User: A helical glutamate on my target, a DUF5611 domain-containing protein, meets two loops of a nanobody. What surrounds it?

Target: MKVSKAFYPTSCKHILGDSISEYKFKRGFKPETERIKNVLEEVFQVEPQNDGDKLVIQYGAIKELKAWVENKKLFVETRSDLSVKDQDVILDTNKKFRDFLEEATGYTAKERLKMAKKEVSGEEK

Starting nanobody: QLQLVESGGGLVQAGGSMRLSCAASRNIYRYSMGWHRQAPGKQRELVAKIRGQKTNYADSVKGRFTISRDNTKNTVYLQMNSLKVEDTAVYYCAAERKSRGEDYWGQGTQVTVSS

Backbone model:
Amino acid sequence: MKVSKAFYPTSCKHILGDSISEYKFKRGFKPETERIKNVLEEVFQVEPQNDGDKLVIQYGAIKELKAWVENKKLFVETRSDLSVKDQDVILDTNKKFRDFLEEATGYTAKERLKMAKKEVSGEEK
Amino acid sequence: QLQLVESGGGLVQAGGSMRLSCAASRNIYRYSMGWHRQAPGKQRELVAKIRGQKTNYADSVKGRFTISRDNTKNTVYLQMNSLKVEDTAVYYCAAERKSRGEDYWGQGTQVTVSS
Repeated sequence: MKVSKAFYPTSCKHILGDSISEYKFKRGFKPETERIKNVLEEVFQVEPQNDGDKLVIQYGAIKELKAWVENKKLFVETRSDLSVKDQDVILDTNKKFRDFLEEATGYTAKERLKMAKKEVSGEEK
Repeated sequence: QLQLVESGGGLVQAGGSMRLSCAASRNIYRYSMGWHRQAPGKQRELVAKIRGQKTNYADSVKGRFTISRDNTKNTVYLQMNSLKVEDTAVYYCAAERKSRGEDYWGQGTQVTVSS
């Protein structure tokens, strides 16, 4: 499974399949597991389970979402439930995942896209 | 800001029932919602809390009170059955969002249970 530095979400296409992604935290958004647990609980309205140091939930079209903090970054691993065909469930799931990333990291999807493009292009500070 | 307005309080005889409502000024989906109460001369205590499908109740009200929420109406309810004189208090609606340090309270509604 590949580790990616950013998702490019306007439609949450990056949730499809199994993936591991890492995300930076914006200033003022502390890289603390308890805070991430609260964000998961609030966005998805579920209680996360522990798998070692990782937080685990299931929601909608996500069979499994694992989230953890390592080296002051947020890591997220997802497995999709491809048997889910209801378009409303899929759209809701994608919206909640996007909301989770924004509330956890402090960056919108648009901002994360800009950051990824800047790193690839070698754009000056 | 989130504003919370309680209603439904009043006077009821012991053994009776009463339903409290808490109307929120905007969407409450992200919040843990709860009811607290404060009797004269006592500290405020948690009565019931709801987040998603998970509910918690104070031991003194288990089996008698039921918390529920309707996110489409931005409203939280407390159904109170088999009321006792010791349930007399001001009842407050509260909304909490820990990830943002948000904690909102209503003004309260008086519930008086007479014997």

Model: That is Glu42, in an acidic patch with the target's Glu41, Glu47, Asp99 and Glu103. Numbering runs sequentially along each chain, without an antibody scheme. Every structure and binding verdict here is computed, not measured.

User: The binder's Arg30 rests on target Glu42 and Val43 and salt-bridges Asp99 and Glu103. Its Tyr31 grazes Gln45, and its Arg97 bridges Glu42 and Glu103. Would R30M/Y31F/R97S compromise the hold?

Model: Yes, a weaker hold is predicted, so the start remains the working design. Met30 lies against Glu42, Val43 and Glu103, Phe31 has no lasting contact, and Ser97 hydrogen-bonds to Glu42. Losing both arginines' salt bridges is the likely cost.

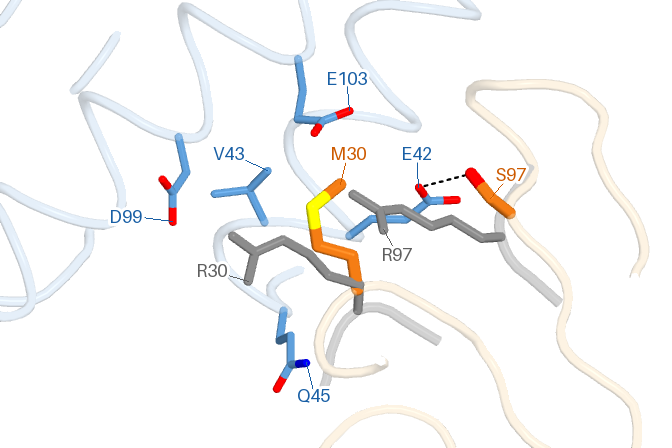
R30M and R97S near Glu42, Asp99 and Glu103, with old side chains gray, new ones orange and target residues blue. Each close-up shows one of several predicted models, with close polar atoms joined by dashes; the discussion ignores those that don't recur across predictions.

User: Rate Y29G/Y31N/K54Y as positive, negative or null for affinity. Binder Tyr29 leans on Gln45 and Lys96 and hydrogen-bonds to Gln45 and Val43's backbone, Tyr31 skims Gln45, and Lys54 pairs with Glu47.

Model: Null, by prediction, so the working design stays. Gly29 keeps a backbone bond to Gln45, Asn31 still skims it, and Tyr54 disengages. Binder Arg51 trades its Glu41 salt bridge for a hydrogen bond to Val46's backbone, perhaps offsetting some losses.

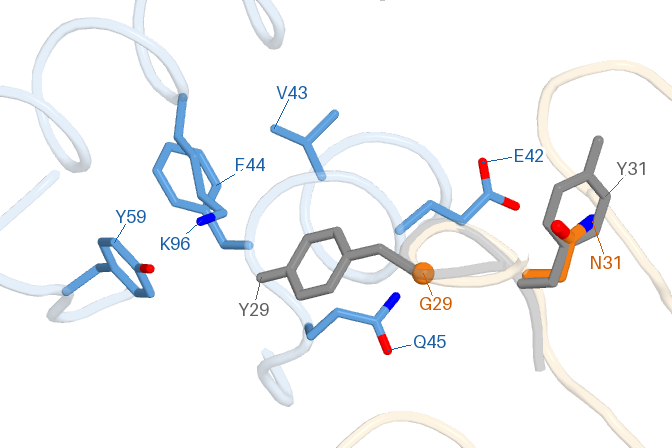
Y29G and Y31N near target Val43, Gln45 and Lys96.

User: Is Y29Q/R30Y/R51Y an upgrade? On the binder, Tyr29 bonds to Val43 and Gln45, Arg30 to Asp99 and Glu103, and Arg51 to Glu41.

Model: No, a predicted downgrade. Tyr30 packs and hydrogen-bonds to Asp99, but Gln29 only brushes the target, Tyr51 makes no stable contact, and binder Gly52 loses its backbone bond to Gln45. Neutral rings probably serve these acids less well than arginines.

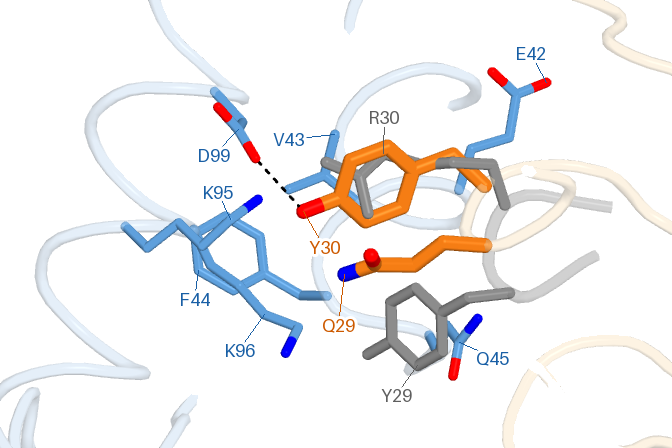
R30Y and Y29Q near target Val43, Gln45 and Asp99.

User: Binder Ser32 has no consistent target contact. Before I order S32A, does it hurt binding?

Model: No, it is predicted to help, and it enters the working design. Ala32 also stays off the target, while binder Lys54 now packs against Glu47. The effect may be indirect, through loop shape.

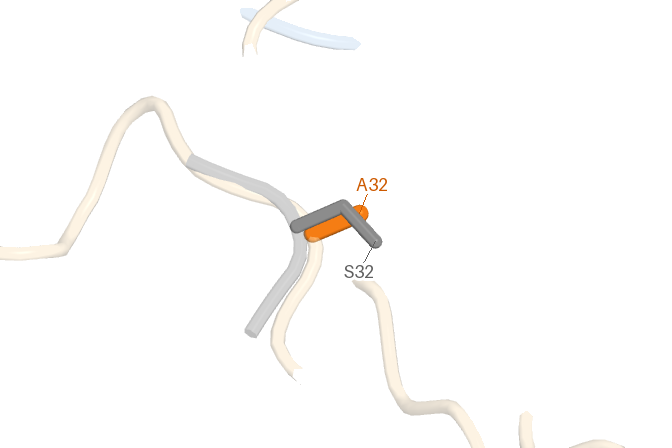
S32A, with no target residue close enough to draw.

User: Binder Tyr31 grazes Gln45, Lys54 pairs with Glu47, and Lys98 touches Asn38 while its backbone bonds to Glu42. Would Y31L/K54H/K98Q be preferred over the working design?

Model: No, the working design is expected to bind far better. The variant has no reliable placement, so its contacts explain nothing. Removing two positive charges near an acidic surface may contribute.

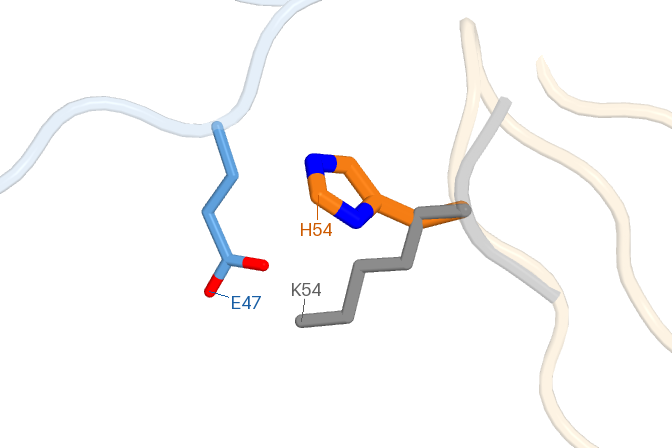
K54H overlaid on the earlier design's pose, beside target Glu47.

User: Would Y29L/R51Y/S99R loosen the grip? Binder Tyr29 contacts Val43, Gln45 and Lys96, Arg51 pairs with Glu41, and Ser99 hydrogen-bonds to Glu42 through side chain and backbone.

Model: Yes, severely, in the prediction. No trustworthy bound arrangement emerges. Lost polar bonds or crowding around Glu42 could be responsible, but this step cannot separate them.

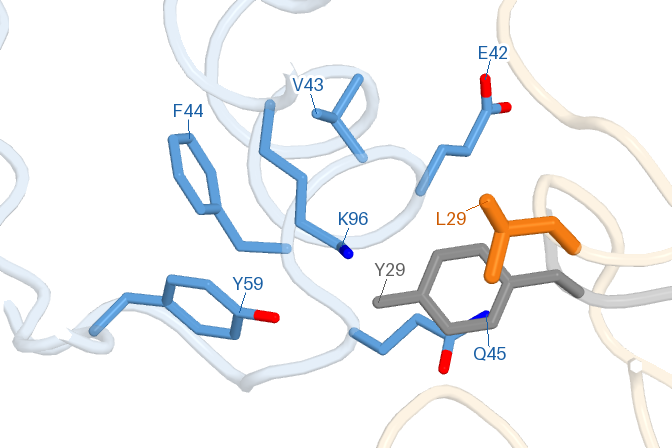
Y29L near target Val43, Gln45 and Lys96.

User: How does Y29D/R30H/R51N rate for affinity? It replaces the binder's ring on Gln45 and Lys96, and its arginines paired with Asp99, Glu103 and Glu41.

Model: Strongly negative, as computed. Asp29 keeps the backbone bond to Gln45, His30 packs without salt bridges, and Asn51 hardly reaches Glu41. Binder Arg100 picks up Glu103, but the shift toward negative charge probably outweighs that.

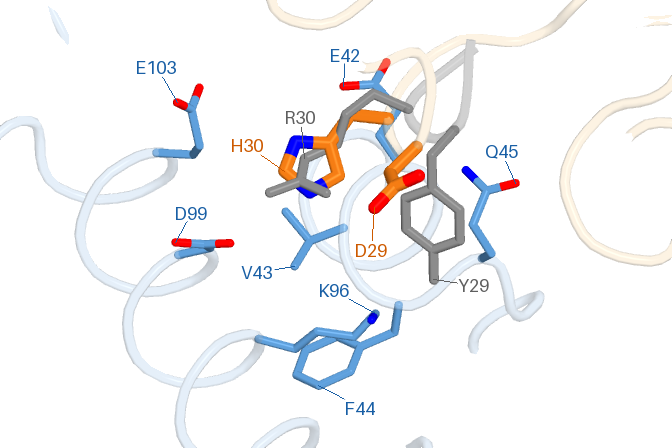
R30H and Y29D near target Glu42, Gln45 and Asp99.

User: Binder Tyr29 lies on Gln45 and Lys96, while Arg30 and Arg97 together engage Glu42, Asp99 and Glu103. Is Y29L/R30W/R97N an upgrade?

Model: No, a large modelled downgrade, without a dependable pose. Stripping two arginines from the acidic patch is a plausible cause.

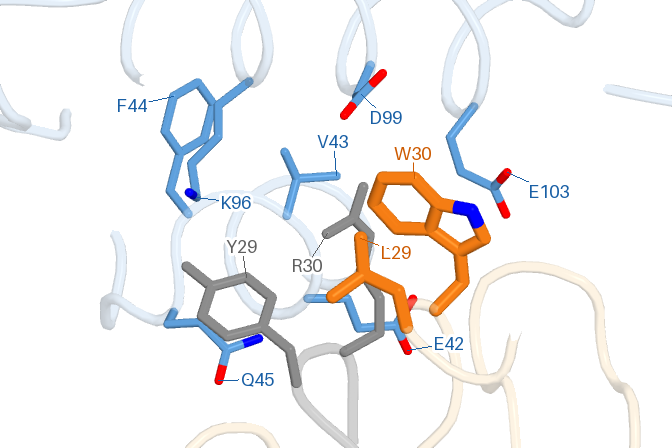
R30W and Y29L near target Glu42, Gln45 and Glu103.

User: Binder Tyr31 only brushes Gln45. Before Y31R goes on the order sheet, does it hurt?

Model: Yes, predicted binding suffers badly, and the binder's placement becomes uncertain. That faint contact does not explain the loss, but extra positive charge evidently does not help everywhere.

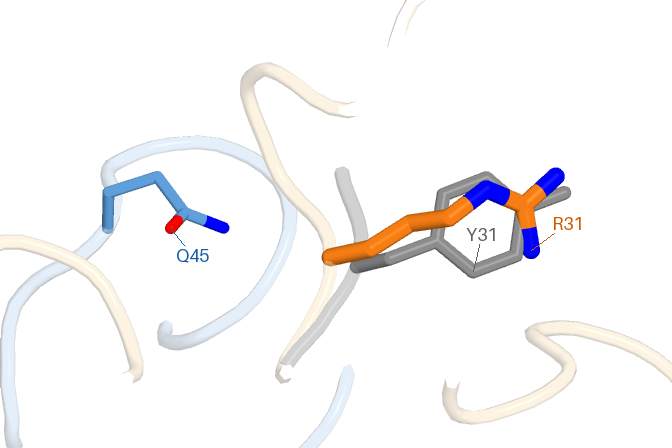
Y31R overlaid on the earlier design's pose, beside target Gln45.

User: Would Y29T/R97Y/S99M engage the target better than the working design? Binder Tyr29 bonds to Val43 and Gln45, Arg97 to Glu42 and Glu103, and Ser99 to Glu42.

Model: No, the predictions strongly prefer the working design. The variant settles into no convincing pose, perhaps because two partners of Glu42 change at once.

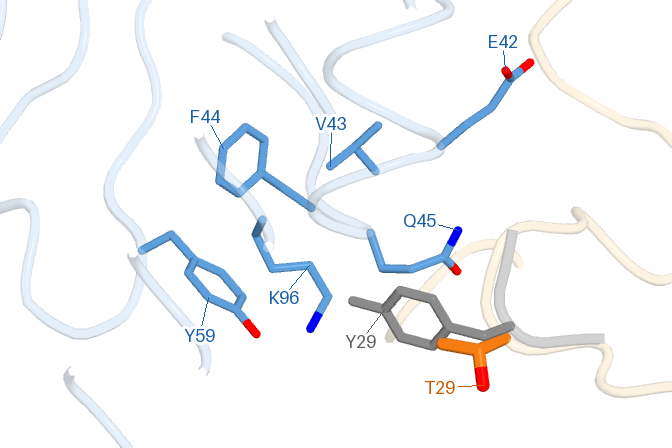
Y29T overlaid on the earlier design's pose, near target Val43, Gln45 and Lys96.

User: Binder Tyr29 contacts Val43, Gln45 and Lys96, Arg51 salt-bridges Glu41, and Gly52's backbone bonds to Gln45. Would Y29T/R51Q/G52S compromise the hold?

Model: Unlikely; the modelled hold tightens, and all three changes join S32A in the working design. Thr29 keeps the backbone bond to Gln45, Gln51 rests on Glu41, and Ser52 hydrogen-bonds to Glu41 while fitting against it, Gln45 and Val46. Elsewhere on the binder, Arg100 takes over Arg30's bridge to Glu103, Arg30 gains packing with Asp99, and Ser99 with Asn38. Filling the space beside position 52 may help, though no change is isolated.

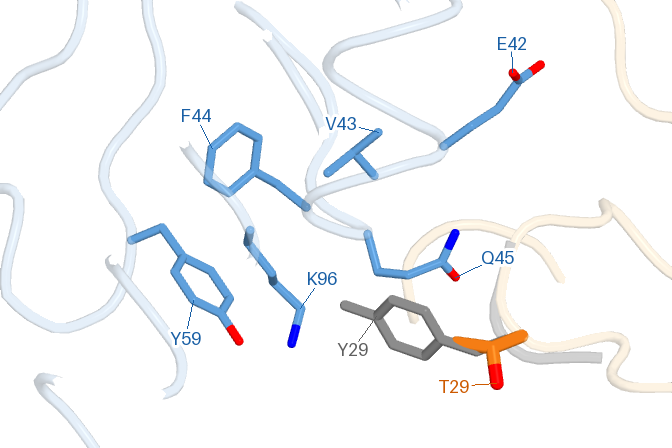
Y29T near target Val43, Gln45 and Lys96.

User: Rate R30G/S52F/K54Q for affinity. Binder Arg30 now contacts Glu42, Val43 and Asp99, Ser52 meets Glu41, Gln45 and Val46, and Lys54 pairs with Glu47.

Model: Heavily negative, by prediction, with no credible pose to inspect. Two salt-bridging side chains disappear, and phenylalanine may be too bulky at 52.

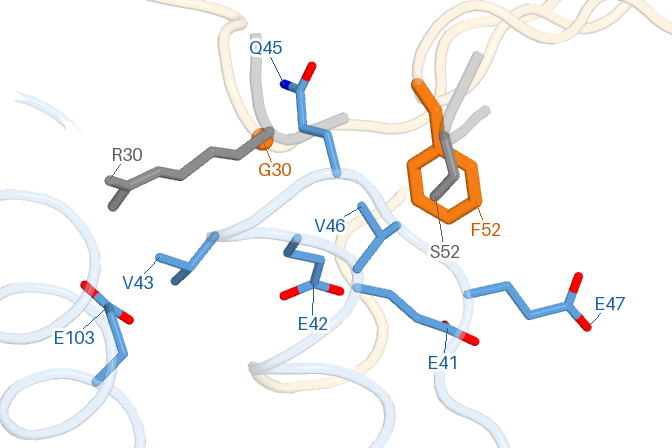
S52F and R30G near target Glu41, Glu42 and Gln45.

User: Binder Arg97 lies against Glu42 and salt-bridges it and Glu103. Is R97N alone an upgrade?

Model: No, a steep predicted downgrade that leaves the complex uncertain. Asparagine is short and neutral, so it probably cannot span the two acids. This step points directly to Arg97's importance.

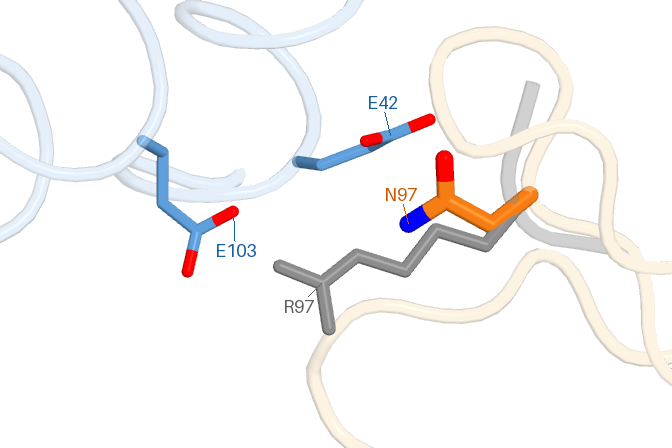
R97N overlaid on the earlier design's pose, near target Glu42 and Glu103.

User: Binder Ser99 nestles against Asn38 and Val39 and hydrogen-bonds to Glu42. Before I order S99L, does it harm binding?

Model: Yes, computed binding falls sharply, with no reliable pose. Leucine lacks the hydroxyl that bonds to Glu42 and probably crowds the helix.

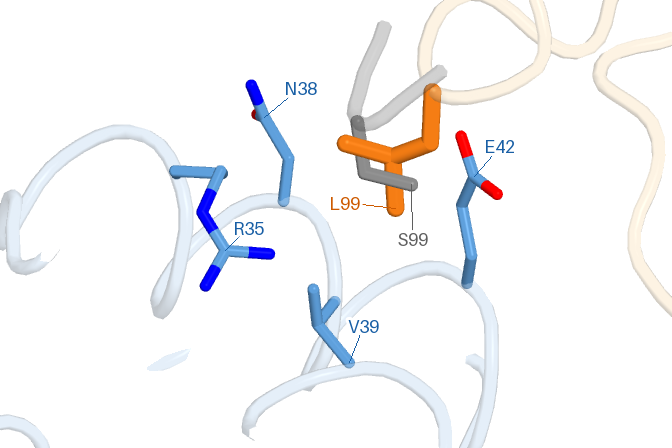
S99L near target Asn38, Val39 and Glu42.

User: Binder Thr29 holds Gln45 through its backbone. Would T29R be preferred?

Model: No, the working design is predicted to bind better. Arg29 makes the same backbone bond, so the contacts leave the difference unexplained.

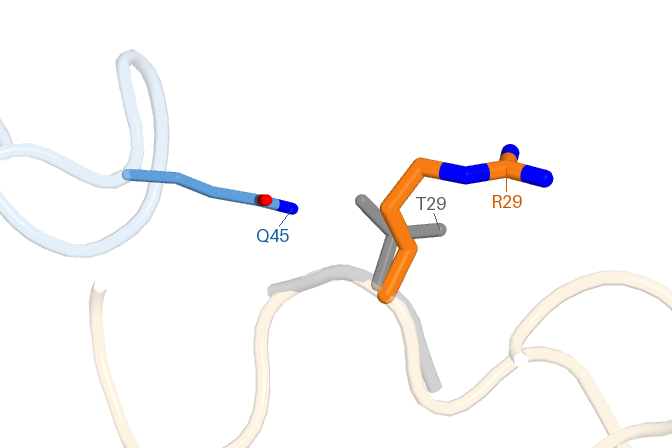
T29R beside target Gln45.

User: Binder Gln51 rests on Glu41, Ser52 bonds to Glu41 and touches Gln45 and Val46, and the binder's Asp103 has no lasting contact. Would Q51R/S52L/D103T compromise the hold?

Model: Unlikely; a tighter hold is predicted, and this becomes the working design. Arg51 salt-bridges both Glu41 and Glu42. Leu52 gives up the hydrogen bond but lies against Glu41, Gln45 and Glu47, while Thr103 stays off the target. The new bridges, leucine's packing and one less negative charge could each contribute.

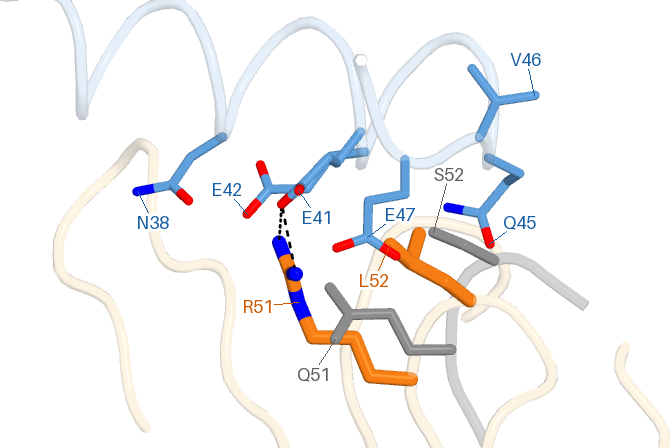
S52L and Q51R near target Glu41, Glu42, Gln45 and Glu47.

User: Which design is best overall?

Model: The one carrying Y29T/S32A/G52L/D103T, with Arg51 restored. It is predicted to bind far better than the start, and its interface is modelled with confidence.

Final nanobody: QLQLVESGGGLVQAGGSMRLSCAASRNITRYAMGWHRQAPGKQRELVAKIRLQKTNYADSVKGRFTISRDNTKNTVYLQMNSLKVEDTAVYYCAAERKSRGETYWGQGTQVTVSS

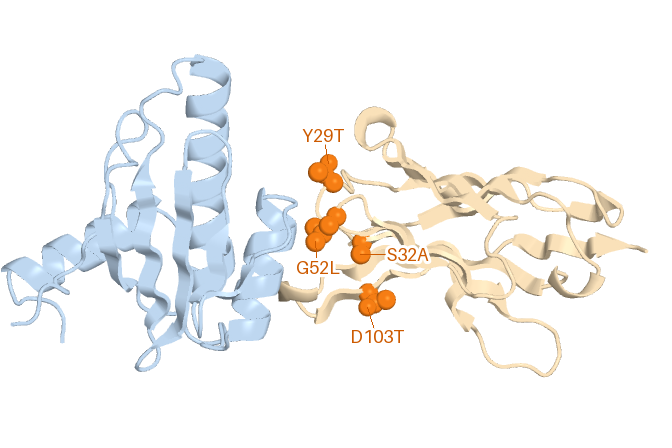
The whole final complex, with the target pale blue, the binder pale orange and side chains that differ from the start as orange spheres.

User: What does this target want from a binder?

Model: The predictions favor well-placed positive charges and hydrogen bonds around target Glu42. The clearest evidence is in the binder's CDR3 loop: long, charged Arg97 spans Glu42 and Glu103, and small, polar Ser99 fits against the helix. Binder Arg30, Arg51, Lys54 and Arg100 pair with target Asp99, Glu41, Glu47 and Glu103 respectively, though none is tested alone.

The favored designs also have alanine at binder position 32 and, on evidence from combined changes, serine or leucine at 52 and threonine at 29, where the backbone makes the contact. Avoid shortening and neutralizing Arg97, adding bulk at 99, or removing several positive charges together. Avoid adding charge indiscriminately too, since arginine at 29 or 31 weakens predicted binding.